Minibinder design against MotB

The target is the bacterial chemotaxis protein MotB.

Target sequence: MLEIQDQILFDSGRAEIRQEAQVLLQKVAGIIAEVPNQIVVEGHTDNVPINTAQFPSNWELSVSRAVRVVRFFSEQQKLPAKRFIASGHGEFQPVATNLTVAGRAQNRRVNIIISDLNFLDGETRQNE

Starting binder: RMFRSLEEVIRAMLEAFLYLSEEKGFRVRLTIAILAEPPPNGGVLRDENGRPLSPAEFDRLIASIDEPGVYRFRFRNLAFTLRLERRQ

Modelled complex:
């Protein structure tokens, strides 16, 4: 069995992108390269507390994860840097219950958001 | 025949985004959520009720959308959300 685990972008408590996840992100980059749209990358965590020197809270962890993905797209995949916004939401935008292992796994995620807004207009306002 | 790869599904989602925005005139936001763990039965594209969707069924679903809303799909460790609003 040689399939790469697609769901794991990061090890627990770390912002470095796992090598297996880089293949997935390369595929995403190839497809978003075909359109000019603004790309927002959002980091999200589960509710398990973190407090390290590097990441005092889930806020810092979530932002750092988003930044690492944006840098992968812009620096390694050579997409125009001006297309990207990185943001972090800490633990405060759950998509599943934090009471279960499975729910927390769903909350540990990165969102890649493609909007019909043209980023050349320079706006970073939320238009949801 | 079912979707067979991440590339095929991501492309179909992007094409749906463009169609809903450019042809149907919605304001559209496509979110690709990369999740830490795949759900059970994640090897086929599924709607929010867990129903498998072929490419033809997905295209038919997208073409049938006439109202604002939030449309969710899942494939392996990817969750997709198309959020549609009427343009202001």
């Amino acid at each position: 069995m040689l399939e790469i685990q697609d769901q794991i972008l990061f090890d627990s408590g770390r912002a470095e992108i796992r090598q297996e996840a880089q293949v997935l992100l390369q595929k995403v980059a190839g497809i978003i390269a075909e359109v000019p749209n603004q790309i927002v990358v959002e980091g999200h965590t589960d509710n398990v507390p973190i407090n390290t020197a590097q990441f005092p809270s889930n806020w810092e962890l979530s932002v750092s994860r988003a930044v690492r993905v944006v840098r992968f797209f812009s620096e390694q995949q050579k997409l125009p840097a001006k297309r990207f916004i990185a943001s972090g939401h800490g633990e405060f935008q759950p998509v599943a219950t934090n009471l279960t292992v499975a729910g927390r796994a769903q909350n540990r995620r990165v969102n890649i958001i493609i909007s019909d807004l043209n980023f050349l207009d320079g706006e970073t306002r939320q238009n949801e | 025949r079912m979707f067979r790869s991440l590339e095929e599904v991501i492309r179909a989602m992007l094409e749906a985004f463009l169609y809903l925005s450019e042809e149907k005139g919605f304001r559209v936001r496509l979110t690709i959520a990369i999740l830490a763990e795949p759900p059970p039965n994640g090897g086929v594209l599924r709607d929010e009720n867990g129903r498998p969707l072929s490419p033809a069924e997905f295209d038919r679903l997208i073409a049938s959308i006439d109202e604002p809303g939030v449309y969710r799909f899942r494939f392996r460790n990817l969750a997709f959300t198309l959020r549609l609003e009427r343009r202001q």

All structures and binding outcomes here are computed predictions, not measurements.

Round 1. F26L and R27L change binder loop residue Phe26, which grazes target Asp116, and first-strand residue Arg27, which grazes target Asp116 and Leu117. The predicted call is no real change in binding, so the starting design remains the parent. Leu26 still skims Asp116, while Leu27 rests against target Asp116 and Phe119. Neither original side chain seems essential.

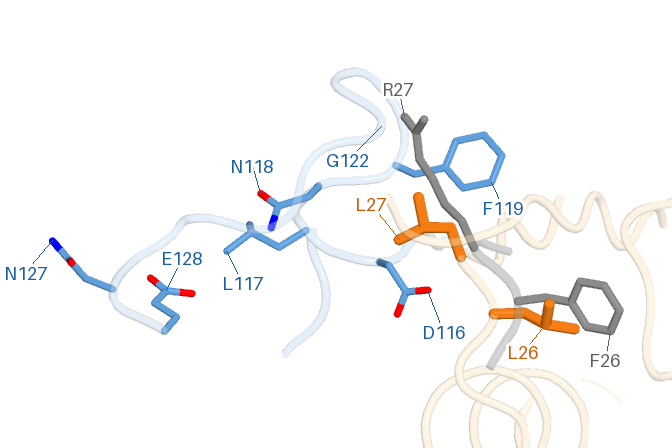
R27L and F26L near target Asp116, Leu117 and Phe119, with old side chains gray, new ones orange and target residues blue. These views use one predicted model apiece and draw its polar contacts as dashes; the text follows the consensus of the predictions, so the two can differ.

Round 2. E7N replaces first-helix Glu7, which lies against target Lys27 and forms a salt bridge with it; R27K replaces the arginine near target Asp116. The model suggests much lower affinity, and both swaps are dropped. Asn7 only brushes target Lys27 and Ile31, although binder Lys27 meets Asp116 and binder Leu6 reaches target Leu24. The lost salt bridge is a plausible cause, though it is not tested alone.

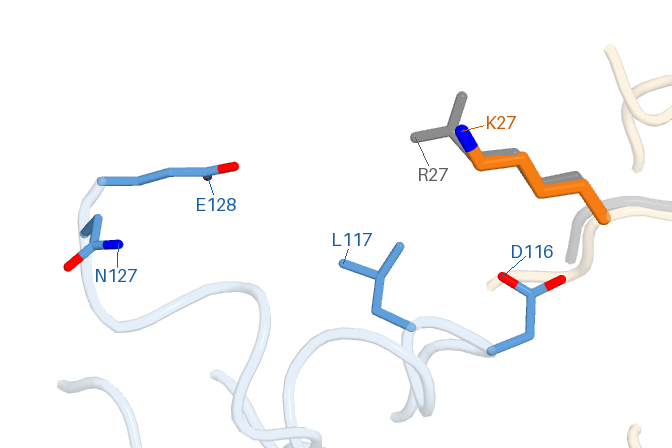
R27K beside target Asp116 and Leu117.

Round 3. S21H alters a first-helix serine that skims target Asp116, and R29P a first-strand arginine lying against target Ile113. The pair is predicted to be strongly detrimental to binding and is discarded. His21 reaches target Phe119, but Pro29 makes only glancing contact, and Asp116 loses its backbone pairing with binder Val28 and its salt bridge with binder Arg87. Proline may distort the strand here.

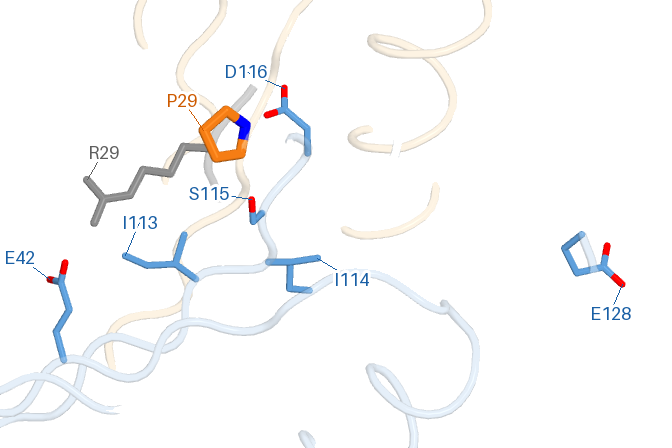
R29P near target Ile113, Ile114, Ser115 and Asp116.

Round 4. T31M changes first-strand Thr31, which sits against target Asn111 and Ile113, and P38N changes a loop proline with no lasting target contact. With these swaps, the binder is expected to bind far less avidly, so the parent stands. Met31 keeps the same partners, and Asn38 grazes target Ile4, Gln5 and Asp6. These contacts do not explain the drop.

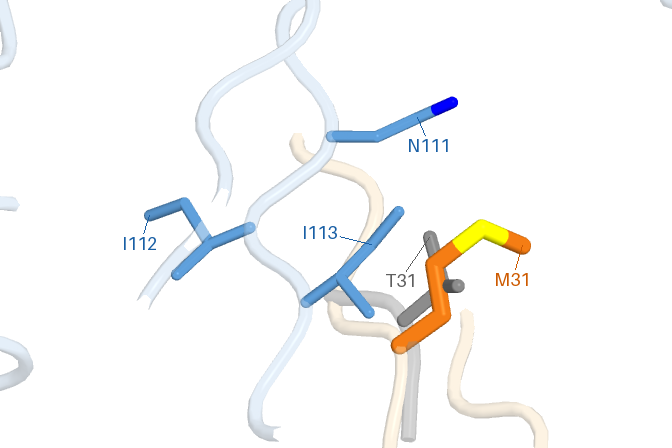
T31M beside target Asn111 and Ile113.

Round 5. L35P replaces Leu35, which ends the binder's first strand and leans on target Arg109. The predicted call is enhanced binding, and this becomes the parent. Pro35 only skims target Ala105, Arg108 and Arg109, while binder Arg27 settles against target Asp116. Proline might steady the strand's exit in this design, but the contacts offer no clear explanation.

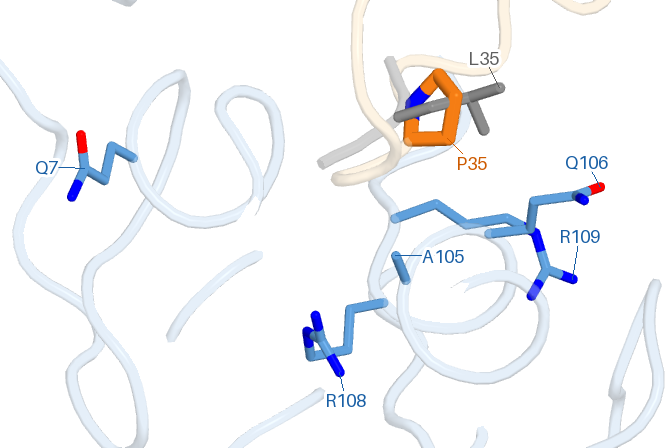
L35P near target Ala105, Arg108 and Arg109.

Round 6. P39D replaces a binder loop proline resting on target Ile4. The model leaves predicted affinity about where it was, and the swap is not kept. Asp39 has no steady partner, but binder Pro38 takes over at Ile4, and binder Asn77 hydrogen-bonds to the backbone of target Gln7. These gains may offset the loss.

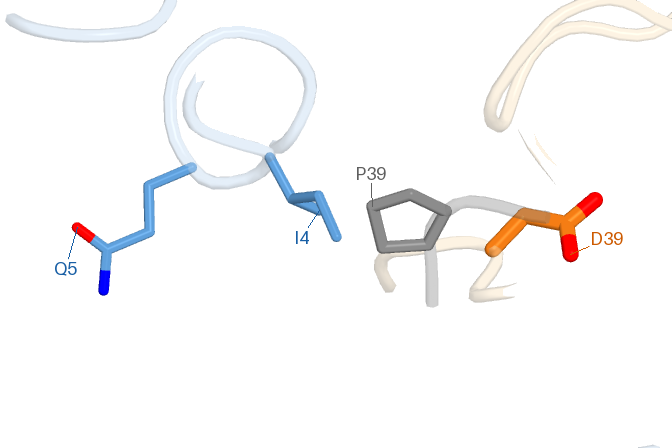
P39D near target Ile4 and Gln5.

Round 7. A36Q enlarges loop residue Ala36, which touches target Arg108 and pairs with its backbone. The swap is predicted to be neutral for binding and is set aside. Gln36 keeps those contacts and adds hydrogen bonds to target Arg65 and the backbones of Leu9 and Phe10. Binder Ser21 bonds to target Asp116 as binder Arg27 loosens from it. The new bonds may merely repay the cost of displacing water.

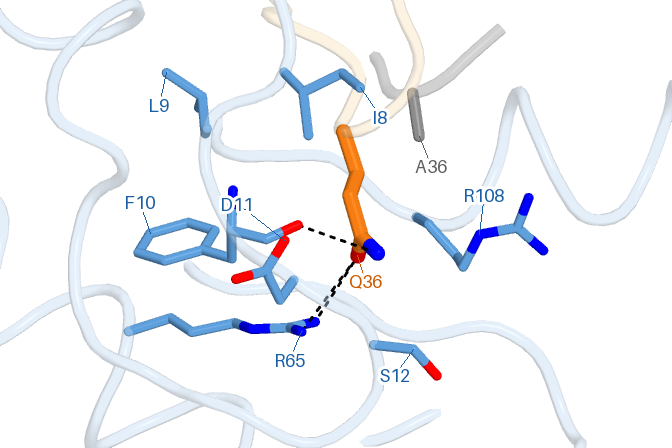
A36Q among target Leu9, Phe10, Arg65 and Arg108.

Round 8. P38S changes a loop proline that just brushes target Gln5. The binder is expected to bind much as before, and the parent is unchanged. Ser38 grazes target Gln7 and Ile8, and binder Ala36 gains a backbone hydrogen bond with Ile8. Position 38 appears too peripheral for this swap to matter.

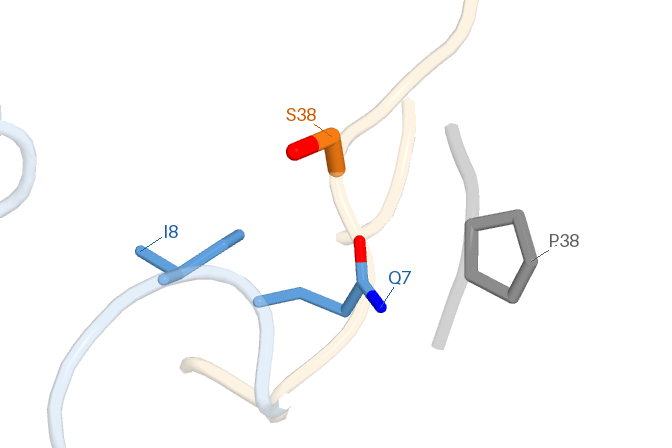
P38S near target Gln7 and Ile8, with the old binder overlaid on the new pose.

Round 9. F17D replaces first-helix Phe17, which lies against target Asn37, Ile114 and Ser115; P35L restores leucine where proline skims target Ala105, Arg108 and Arg109. The predicted call is sharply reduced binding, and neither is kept. The pose shifts: Asp17 only grazes target Met1, and Leu35 has no stable contact. Binder Leu14 and Leu18 leave target Val35, and binder Ile34 leaves target Leu24. Putting a charge in a hydrophobic patch is the likelier cause.

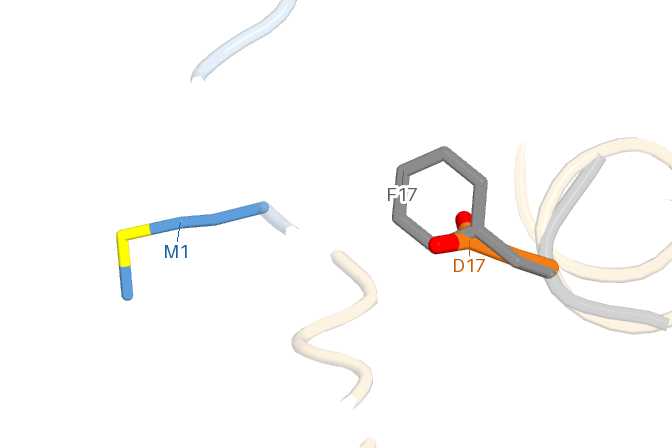
F17D near target Met1, with the old binder overlaid on the new pose.

Round 10. T31I changes the strand threonine against target Asn111 and Ile113, and A36E the loop alanine against target Arg108. The model suggests higher affinity, and both enter the parent. Binder Ile31 keeps the same partners, while Glu36 forms salt bridges with target Arg65 and Arg108 and backbone bonds with Ala105 and Arg108. Isoleucine suits a strand and an acid complements arginines, so either swap could contribute.

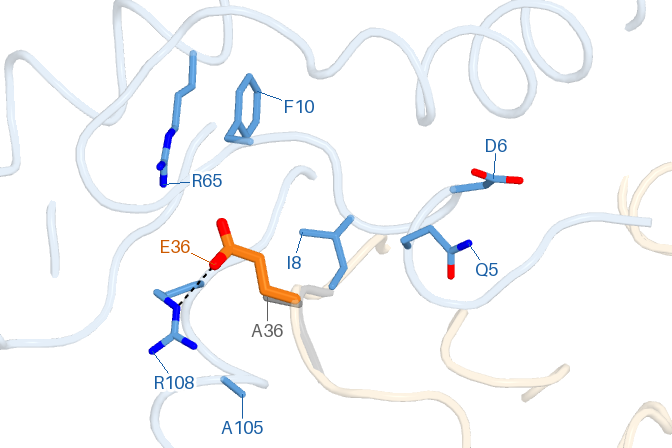
A36E among target Arg65, Ala105 and Arg108.

Round 11. E7D shortens the helix glutamate salt-bridged to target Lys27, and I32V trims a strand isoleucine whose backbone pairs with target Ile112. Together they are predicted to be highly detrimental to binding and are dropped. The binder docks differently: Asp7 touches Lys27 without the bridge, and Val32 pairs with target Glu3 and Gln5 instead. Either shorter side chain may undermine the original fit.

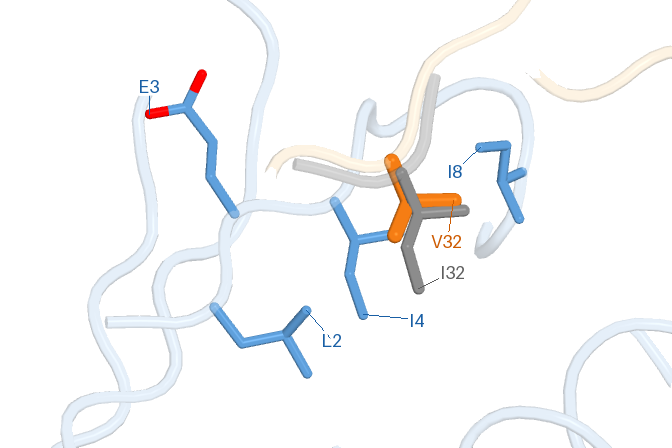
I32V near target Glu3, Ile4 and Ile8, with the old binder overlaid on the new pose.

Round 12. I10L alters first-helix Ile10, which contacts target Ile31, and P39D again replaces the loop proline on target Ile4. With these swaps, the binder is predicted to bind more avidly, and both carry forward. Leu10 spreads across target Lys27, Val28 and Ile31, binder Leu14 reaches target Glu34, and Asp39 has no steady partner. Binder Phe17 leaves target Ser115 and Asp116, and binder Glu36 loses target Arg65. P39D was neutral on an earlier parent, which points tentatively to better helix packing by leucine.

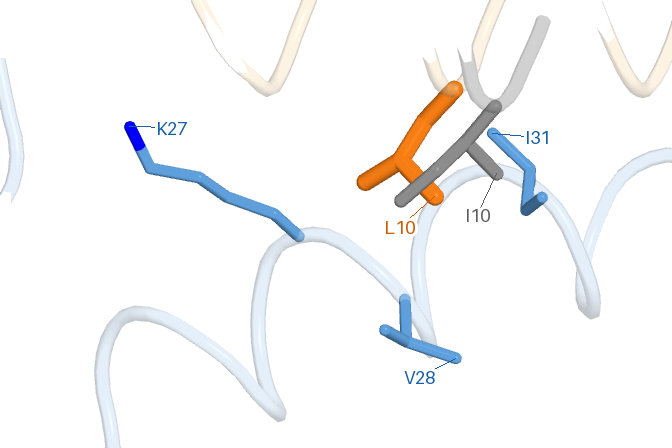
I10L against target Lys27, Val28 and Ile31.

Round 13. P35Q replaces the strand-end proline, now resting on target Gln106. The predicted call is essentially unchanged binding, so proline stays. Gln35 hydrogen-bonds to the Gln106 backbone and lies against target Arg109, while binder Asn77 bonds to the backbone of target Gln7. These contacts may compensate for the lost rigidity.

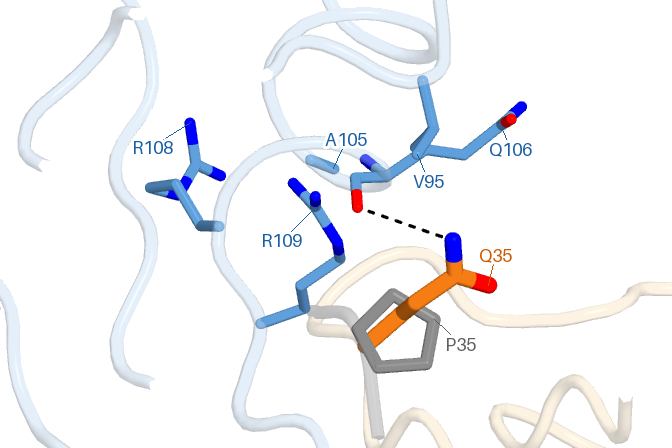
P35Q beside target Gln106 and Arg109.

Round 14. R29E and E36K reverse the charges of strand Arg29, which lies against target Ile113 and Ser115, and loop Glu36, which is salt-bridged to target Arg108. The model predicts far lower affinity, and both are discarded. Glu29 retains only Ile113, and Lys36 places positive charge beside Arg108. Binder Pro35 and Glu37 lose target Gln106. Repulsion probably unsettles the loop, though R29E may share the blame.

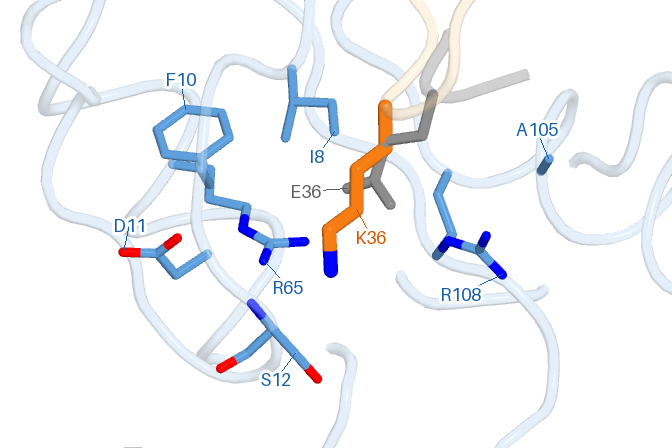
E36K near target Ile8, Arg65 and Arg108.

Round 15. R11F replaces the first-helix arginine that forms a salt bridge with target Glu34. The swap is predicted to be detrimental to binding and is not kept. The binder adopts another pose, in which Phe11 has no consistent target contact. This lone swap suggests that the charge pair helps position the helix.

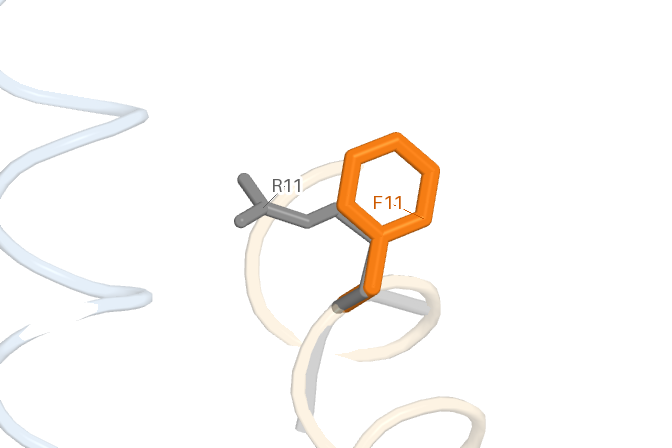
R11F with the old binder overlaid on the new pose and no target residue close enough to draw.

Round 16. P35L replaces the proline on target Gln106, and G43S changes a loop glycine without steady target contact. The binder is expected to bind about as before, and the parent stays. Leu35 returns to target Arg109, Ser43 finds no partner, and binder Asn77 bonds to the backbone of target Gln7. Proline's earlier advantage may depend on the surrounding sequence.

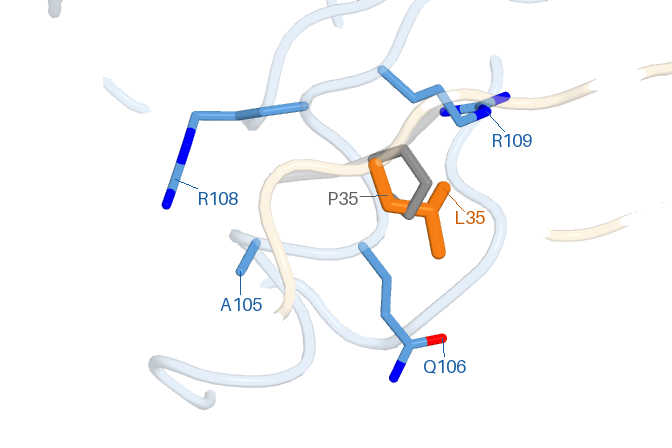
P35L near target Gln106 and Arg109.

Round 17. L10W enlarges the helix leucine on target Lys27, Val28 and Ile31; E37W replaces a loop glutamate that touches target Gln106 and pairs with the Ala105 backbone. The predicted call is greatly reduced binding, and both are dropped. Trp10 loses Lys27, and binder Leu14 leaves target Ile31 and Glu34. Trp37 reaches target Ala102 but loses the backbone bond. Bulk at either site may spoil the fit, despite regained salt bridges to target Arg65 and Asp116.

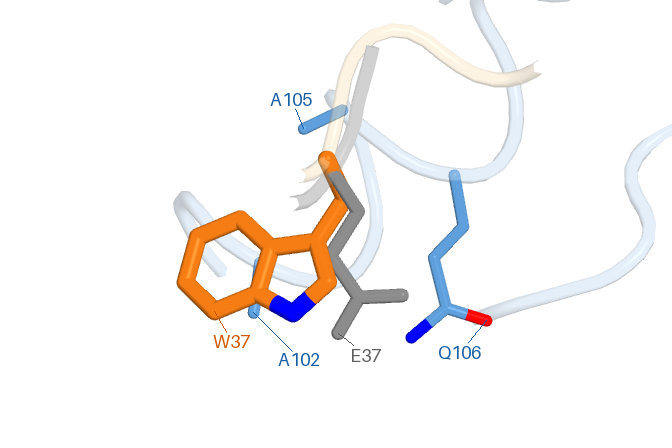
E37W beside target Ala102, Ala105 and Gln106.

The best design comes from round 12 and carries I10L, T31I, L35P, A36E and P39D. It is predicted to bind far better than the starting design, with a confidently modelled interface.

Final binder: RMFRSLEEVLRAMLEAFLYLSEEKGFRVRLIIAIPEEPDPNGGVLRDENGRPLSPAEFDRLIASIDEPGVYRFRFRNLAFTLRLERRQ

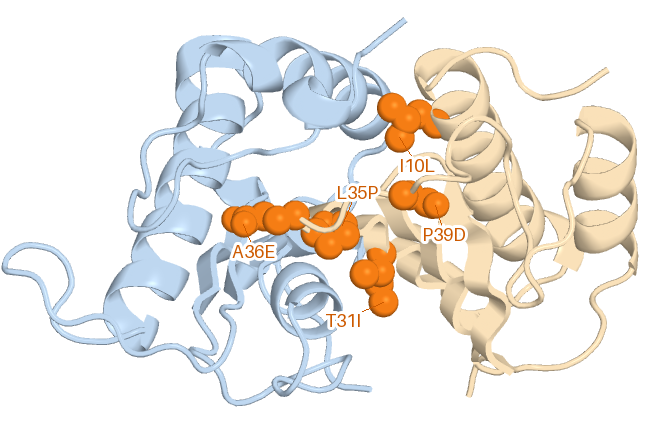
The final complex, with the target pale blue, the binder pale orange and side chains that differ from the start as orange spheres.

The predictions favor a binder strand that extends MotB's sheet, with binder Leu30, Ile32 and Ile34 pairing with the backbones of target Ile114, Ile112 and Val110. Along it, they favor keeping Arg29 and a beta-branched residue at binder position 31, facing target Ile113.

On the binder helix, the models prefer hydrophobic side chains: Leu10, Leu14 and Leu18 over target Val28, Ile31 and Val35, and Phe17 against target Ile114. Long charged side chains flank this patch, with binder Glu7 meeting target Lys27 and binder Arg11 meeting target Glu34. In the loop, an acid at binder position 36 suits target Arg108, while binder positions 35, 38 and 39 tolerate some variation.

The predictions disfavor giving up Arg11. From paired swaps, and so less certainly, they also argue against shortening Glu7 or Ile32, proline or an acid at 29, methionine at 31, an acid at 17, positive charge at 36 and tryptophan at 10 or 37.